Researcher: The target is a TetR family transcriptional regulator from Streptococcus: MPKGTRENIINAFFSLASKHPSSTHFTLTQIAKEAGISRQSIYQNHFNNYNELIQYIHEMIDADIHSHIEQDLTTKDPITLFCDNIIPLLYSKRTWLRCLYTTAADPSWRSFLQITYGKWLKENISPTEVDLQMPKPFLQELFLLNILNIIQLWISQEFPTPPDIFKKQFILLLKTPYIEFVS

The starting binder is a nanobody: DVQLVESGGGLVQPGGSLRLSCAASGFTFNDYAMGWFRQAPGKEREFIGAIYPLTESAFYAISEKGRFTISRDNSKNTLYLQMNSLRPEDTAVYYCAKLEPPFGGSVSFADYWGQGTLVTVSS

Here is the predicted structure of the unmutated complex.
Amino acid sequence: MPKGTRENIINAFFSLASKHPSSTHFTLTQIAKEAGISRQSIYQNHFNNYNELIQYIHEMIDADIHSHIEQDLTTKDPITLFCDNIIPLLYSKRTWLRCLYTTAADPSWRSFLQITYGKWLKENISPTEVDLQMPKPFLQELFLLNILNIIQLWISQEFPTPPDIFKKQFILLLKTPYIEFVS
Amino acid sequence: DVQLVESGGGLVQPGGSLRLSCAASGFTFNDYAMGWFRQAPGKEREFIGAIYPLTESAFYAISEKGRFTISRDNSKNTLYLQMNSLRPEDTAVYYCAKLEPPFGGSVSFADYWGQGTLVTVSS
């Protein structure tokens, strides 16, 4: 079986999501029609249901993140690694990521990101030693959610700022107290 | 109960190859990422690599890229580690782990561990 058929199924998913941004799911029949193949071909060779297709997309994105950071994990601090390796990768996938962020096709998208990278952050990034009068897990989650929000706002634009410029904006946003964003 | 049983360890000469297996039971194997870790004498347990259930895409710690290959057979609930070009510094107890999906770059992501299989690379 050609590997390209599975790629066509995934492209059909993103095409349907873009055409129907409020839909929270598509039937395998709708996906098959968009992909130009039979529903039975999807069931027999690729995915048993919509949730498996969503999980497969999550796995592909996460695997690409791992492959883009693995060479520098031991030599760069986490923020430098994110700016140098992850921001360019996210930009290269911006069409798919914008669809995941701006449509209802994957209601679990934000939860997937929070769970996956929240566990990594808790284990690899130490909380501040400064007493901010908040529990350490609260601060770690706040930091994660802020990064995810910045990325979501950036990638959801029709024309996201290119990586070399955006990484400077990203660092500036991390260093700017929230109160300075207003008034 | 989750059970992970590693096998295939043993004594091997430098430059040799070895294939480890991990038989899994007590959970839906096809729902979880699986990982390989190792622990050399006197050192912390370290990540080797992981493999996703649906894409079957594998990723590796940088030091092991190109020499080690992770694969899985979802129909047999079995995880494999193919190790080539073995060196004395690869001597360790090798552990199979069930990972919290979808992430597997740290010992803290492993829910359950096998008891390990010893690999000795001796010149």

How does it sit?

Modeller: Numbering each chain sequentially, its CDR2 lies along a target helix from Gln55 to His66. Its framework meets target Glu70 and Gln71, and CDR3 reaches target Phe112, Thr116, Lys119 and Glu123. Every structure and binding effect we discuss is computed rather than measured.

Researcher: Binder Asn30 has no steady contact, while Leu54 rests against target Gln55, Tyr56 and Glu59. Does N30S+L54I improve recognition?

Modeller: No, predicted recognition worsens, and no reliable pose emerges. Branching near the backbone may hinder the loop's fit here, but the mutations cannot be separated.

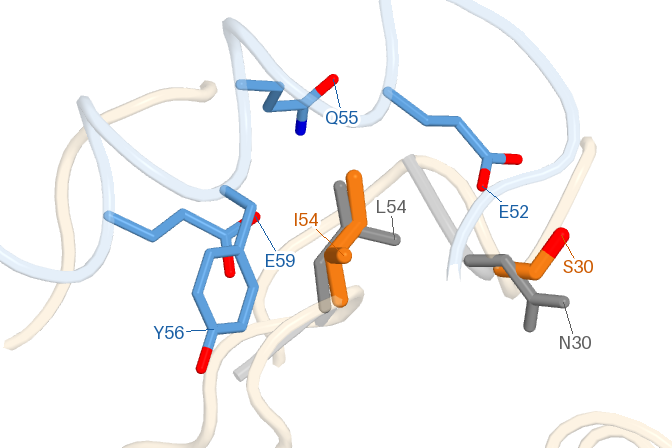
L54I and N30S near target Gln55, Tyr56 and Glu59, with old side chains gray, new ones orange and target residues blue. Here and below, any dashes link polar atoms that lie close in one sampled model; the text goes by what most predictions agree on, which may be fewer bonds.

Researcher: Y52R+L54F replaces that leucine and binder Tyr52, which contacts target Glu59 and Ala63 and hydrogen-bonds to Asp62. Is affinity expected to increase?

Modeller: No, a decrease is expected, with the placement uncertain. Arginine complements the helix's negative charge, but may not replace tyrosine's flat packing surface.

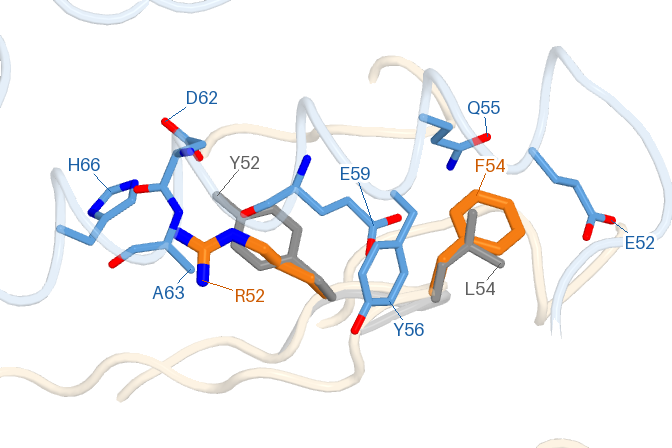
Y52R+L54F overlaid on the parent's pose, near target Tyr56, Glu59 and Asp62.

Researcher: Binder Thr55 touches target Tyr56 and Met60 and hydrogen-bonds to Glu59; binder Gly104 grazes target His66. Any binding penalty from T55D+G104F?

Modeller: Yes, a predicted penalty. The pose is unresolved, but aspartate could repel target Glu59, and phenylalanine could crowd CDR3.

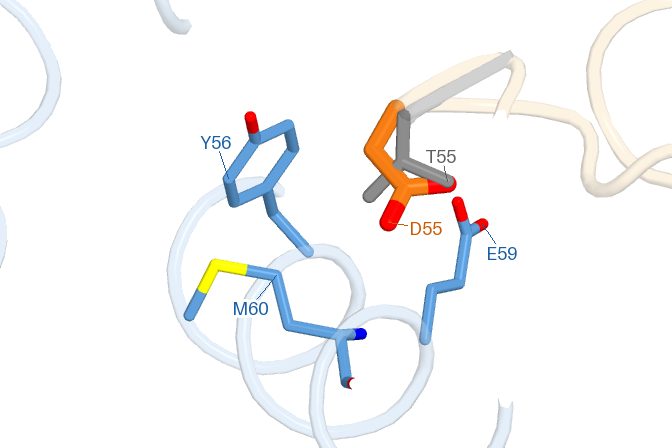
T55D overlaid on the parent's pose, near target Tyr56, Glu59 and Met60.

Researcher: L54S+E100G+P101G replaces the binder's packing leucine, Glu100, salt-bridged to target Lys119, and Pro101, which has no stable partner. How does its affinity compare with the parent's?

Modeller: It is predicted to fall short, with no dependable pose. Serine offers less hydrophobic surface, and paired glycines may loosen CDR3 in this background.

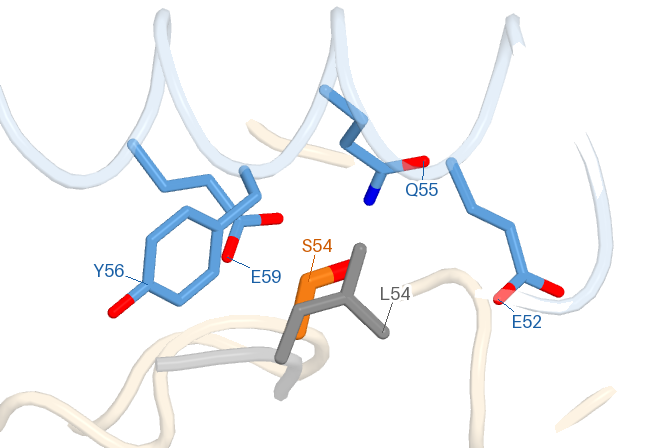
L54S beside target Gln55, Tyr56 and Glu59.

Researcher: T55M+E100G removes the hydroxyl bonded to target Glu59 and the bridge to target Lys119. Does it hurt or help binding?

Modeller: It helps in the prediction and becomes the parent. The pose shifts: binder Met55 lies against target Tyr56, Glu59 and Ala63, keeping the backbone bond to Glu59, while binder Gly100 has no steady contact. CDR3 gains packing against target Ile115 and His66 but loses its hydrogen bonds to Glu123. A longer nonpolar side chain may suit the helix face, though either mutation could be responsible.

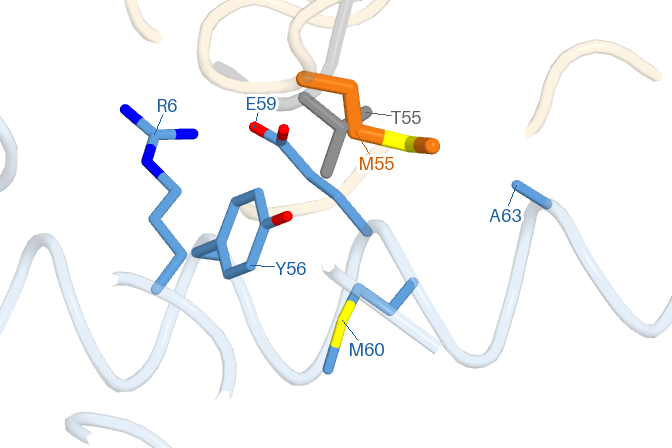
T55M beside target Tyr56, Glu59, Met60 and Ala63.

Researcher: Binder Tyr52, Leu54 and Met55 now cover the target helix from Glu52 to Ala63. Does Y52G+L54I+M55S improve recognition?

Modeller: No, modelled recognition worsens greatly, without a settled pose. Glycine and serine probably strip away much of CDR2's packing.

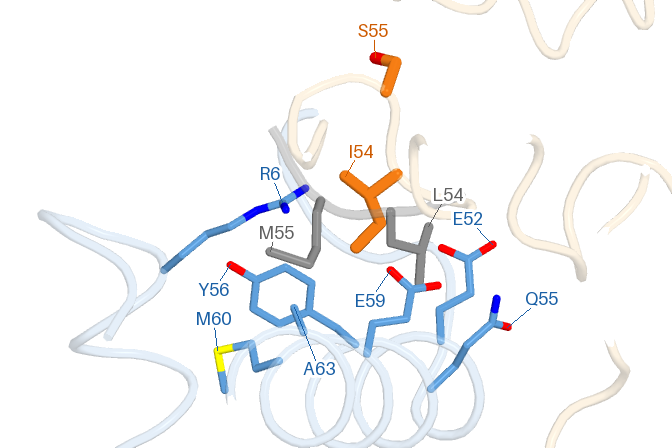
L54I and M55S overlaid on the parent's pose, near target Tyr56, Glu59 and Ala63.

Researcher: L54H+P101Q+G104S changes that same leucine, the proline now against target Ile115, and the glycine skimming target His58 and Phe112. Should affinity increase?

Modeller: No, a large decrease is expected. The new contacts are uncertain; polar replacements may serve the nonpolar packing poorly.

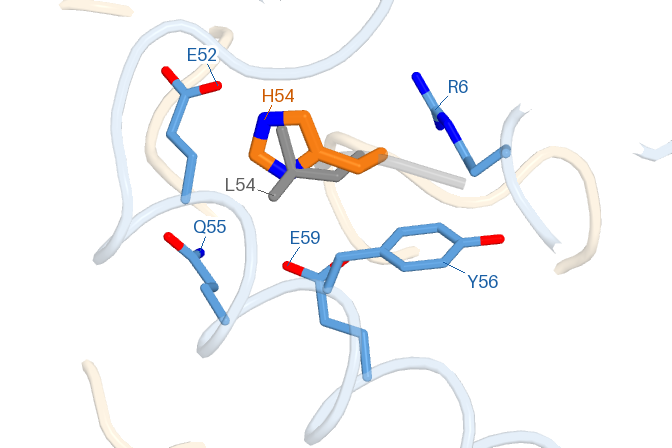
L54H beside target Arg6, Gln55, Tyr56 and Glu59.

Researcher: Binder Phe59 rests on target His66 and Ser67, and binder Ser106 brushes target Asp62. Any penalty from changing both along with the leucine, as L54H+F59H+S106T?

Modeller: Yes, a heavy predicted penalty, and no clear pose. Both histidine variants suggest that binder position 54 prefers a hydrophobic residue, though neither isolates it.

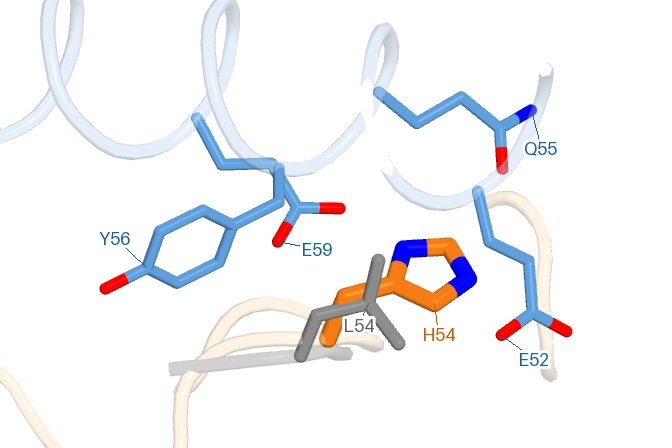
L54H beside target Glu52, Gln55, Tyr56 and Glu59.

Researcher: L54I+M55S+S108D alters the pair against target Tyr56 and the serine hydrogen-bonded to target His66. How does it compare with the parent?

Modeller: Its computed affinity falls far short, with no trustworthy placement. Losing methionine's bulk may matter, as may adding negative charge near an acidic helix.

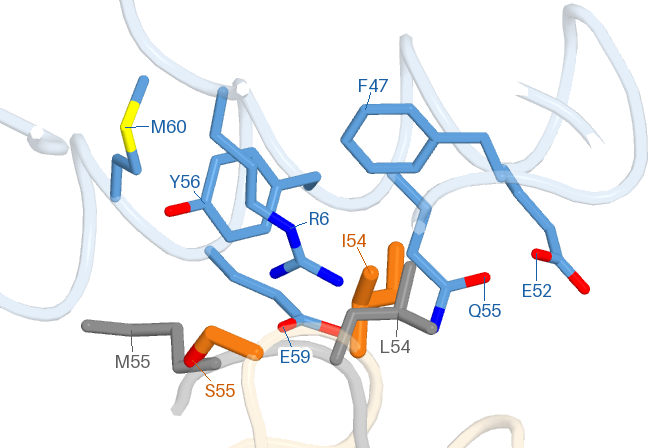
L54I and M55S overlaid on the parent's pose, near target Tyr56, Glu59 and Met60.

Researcher: Binder Asn30 now has a backbone hydrogen bond with target Gln55. Target Arg6 bonds to binder Leu54's backbone and forms a salt bridge with binder Glu56. Does N30S+L54I+E56L hurt or help?

Modeller: It helps predicted binding and is carried forward. Binder Ser30 only grazes target Gln55, binder Ile54 keeps the helix packing without the Arg6 bond, and binder Leu56 has no steady partner. Packing appears on target Met60 and Thr116, while some is lost elsewhere, so the contacts do not clearly explain the gain. N30S+L54I lost earlier, so E56L or the changed background may make the difference.

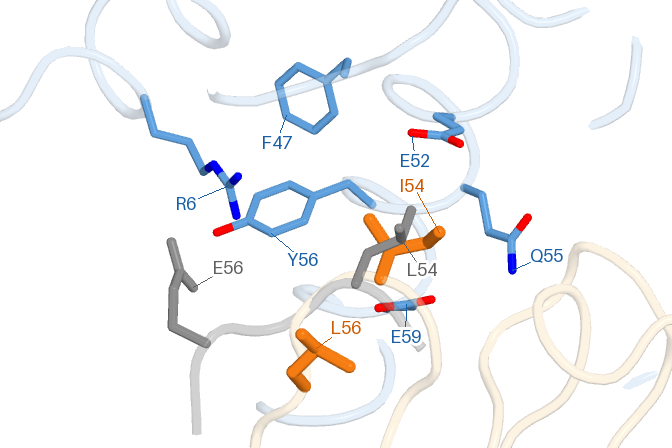
L54I and E56L beside target Arg6, Tyr56 and Glu59.

Researcher: Y52F+I54V+G104Y changes the tyrosine bonded to target Asp62 and Ala63, the isoleucine against target Tyr56, and the glycine near target Phe112. Does recognition improve?

Modeller: No, it is predicted to worsen sharply, leaving the pose undefined. The missing hydroxyl, reduced packing or a crowded CDR3 could each contribute.

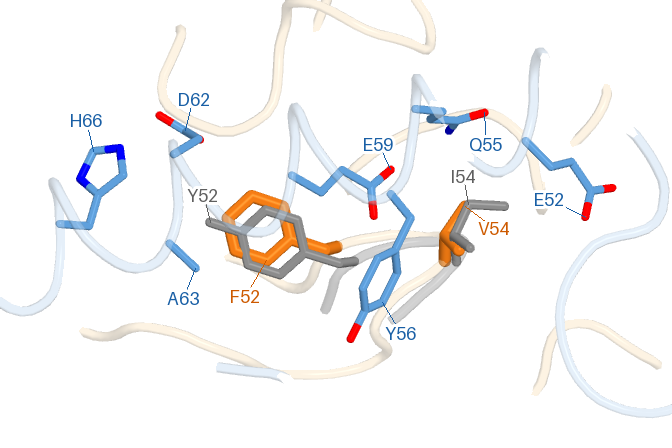
Y52F and I54V beside target Tyr56, Glu59, Asp62 and Ala63.

Researcher: Binder Phe103 and Gly104 both lightly touch target His58. Is F103Q+G104Y expected to raise affinity?

Modeller: No, a steep drop is expected, with no reliable pose. Every variant replacing Gly104 has lost, suggesting a need for smallness or flexibility, although it never changes alone.

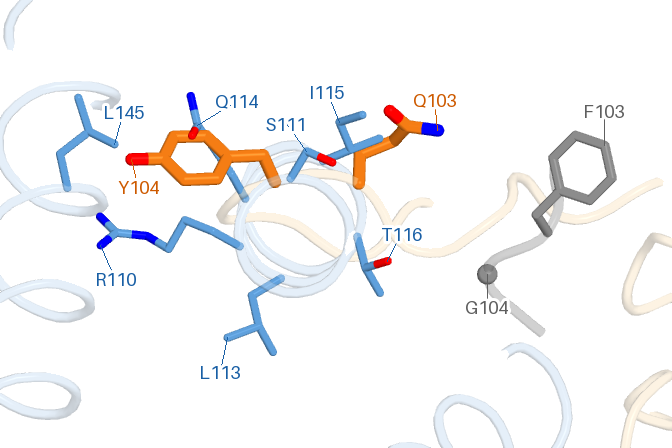
F103Q+G104Y overlaid on the parent's pose, near target Ser111, Ile115 and Thr116.

Researcher: Binder Asp31 has a backbone bond with target Gln55, Met55 covers target Tyr56 and Met60, and Val107 contacts target His66 and bonds through its backbone to target Asp62. Any penalty from D31S+M55T+V107P?

Modeller: Yes, a large computed penalty, with contacts unresolved. Proline cannot donate a backbone hydrogen bond, and threonine lacks methionine's reach; either might explain it.

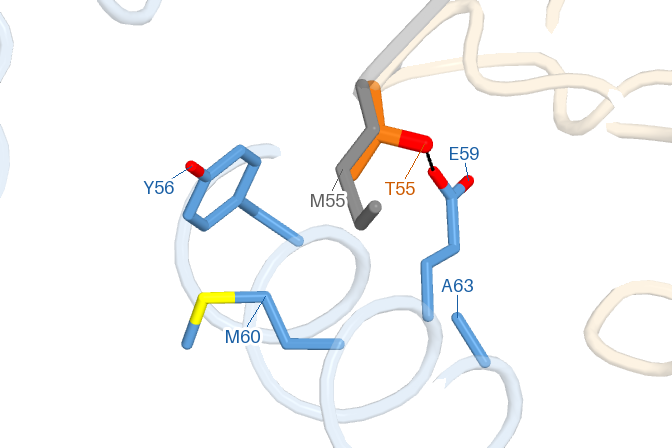
M55T beside target Tyr56, Glu59 and Met60.

Researcher: D31R+I54L+P101G changes that aspartate, the isoleucine on the helix, and the proline against target Ile115. How does its affinity compare?

Modeller: It is predicted to far outperform the parent, and replaces it. Binder Arg31 keeps the backbone bond with target Gln55, and binder Leu54 regains its bond to target Arg6. Binder Gly101 has no steady contact, but Phe103 settles against target Ser111 and Phe112. Glycine may let this CDR3 reseat, and arginine may suit the acidic surface. The same glycine pair lost alongside L54S, so context seems to matter, and no mutation earns sole credit.

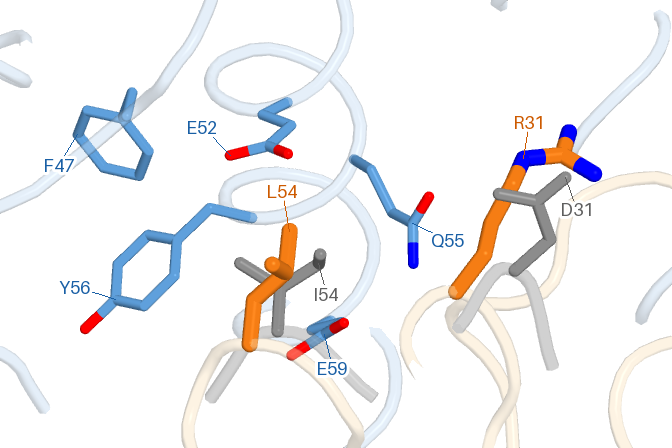
I54L and D31R beside target Glu52, Gln55, Tyr56 and Glu59.

Researcher: R31L+P53H+S106R replaces that arginine, the proline against target Glu59, and the serine now hydrogen-bonded to target Asp62. Does it hurt or help?

Modeller: It hurts predicted binding badly, and no convincing pose emerges. Larger side chains at binder positions 53 and 106 may not fit, despite arginine's favorable charge.

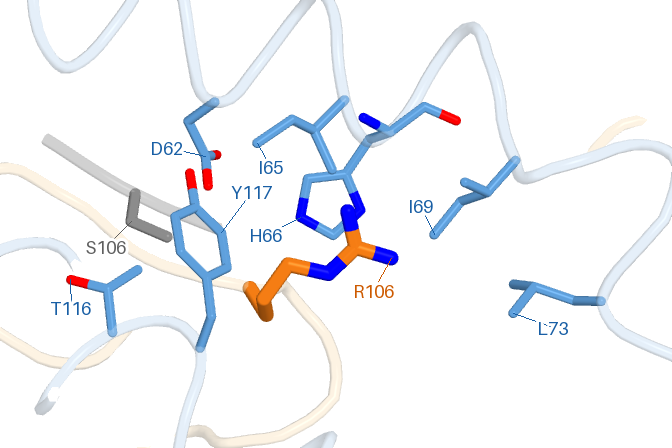
S106R overlaid on the parent's pose, near target Asp62, His66 and Thr116.

Researcher: Which design is best overall?

Modeller: The one carrying N30S+D31R+T55M+E56L+E100G+P101G, with a confidently modelled interface and far better predicted binding than the start: DVQLVESGGGLVQPGGSLRLSCAASGFTFSRYAMGWFRQAPGKEREFIGAIYPLMLSAFYAISEKGRFTISRDNSKNTLYLQMNSLRPEDTAVYYCAKLGGPFGGSVSFADYWGQGTLVTVSS

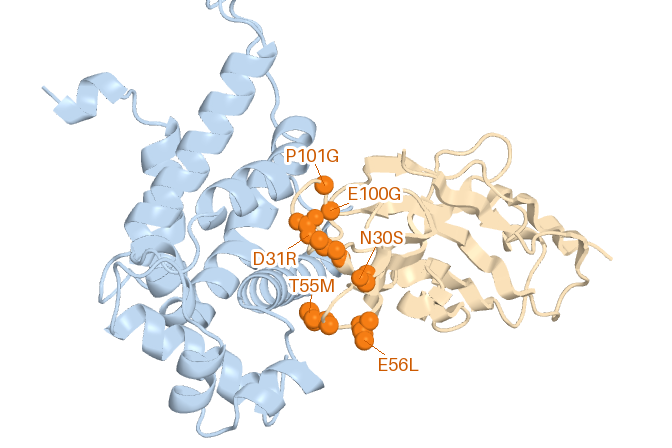
The final complex, with the target pale blue, the binder pale orange and side chains that differ from the start as orange spheres.

Researcher: What does this target want from a binder?

Modeller: The predictions favor a CDR2 packed along the target's acidic helix. That means an aromatic ring with a hydroxyl at binder position 52, compact Pro53, aliphatic Leu54 (isoleucine works in some settings), long nonpolar Met55 and aromatic Phe59. Binder Arg31 and Ile62 flank these with backbone bonds.

In CDR3, they favor small polar Ser106 and Ser108 and the Val107 backbone bonding to target Asp62. Binder Pro102, Phe103 and Phe109 supply nonpolar packing along target Ser111 to Lys119.

They disfavor polar replacements at binder position 54, shortening Met55, enlarging Gly104, and bulk or proline where CDR3 meets target Asp62. The earlier salt bridges appear dispensable. Since every variant combines mutations, each of these preferences remains an inference.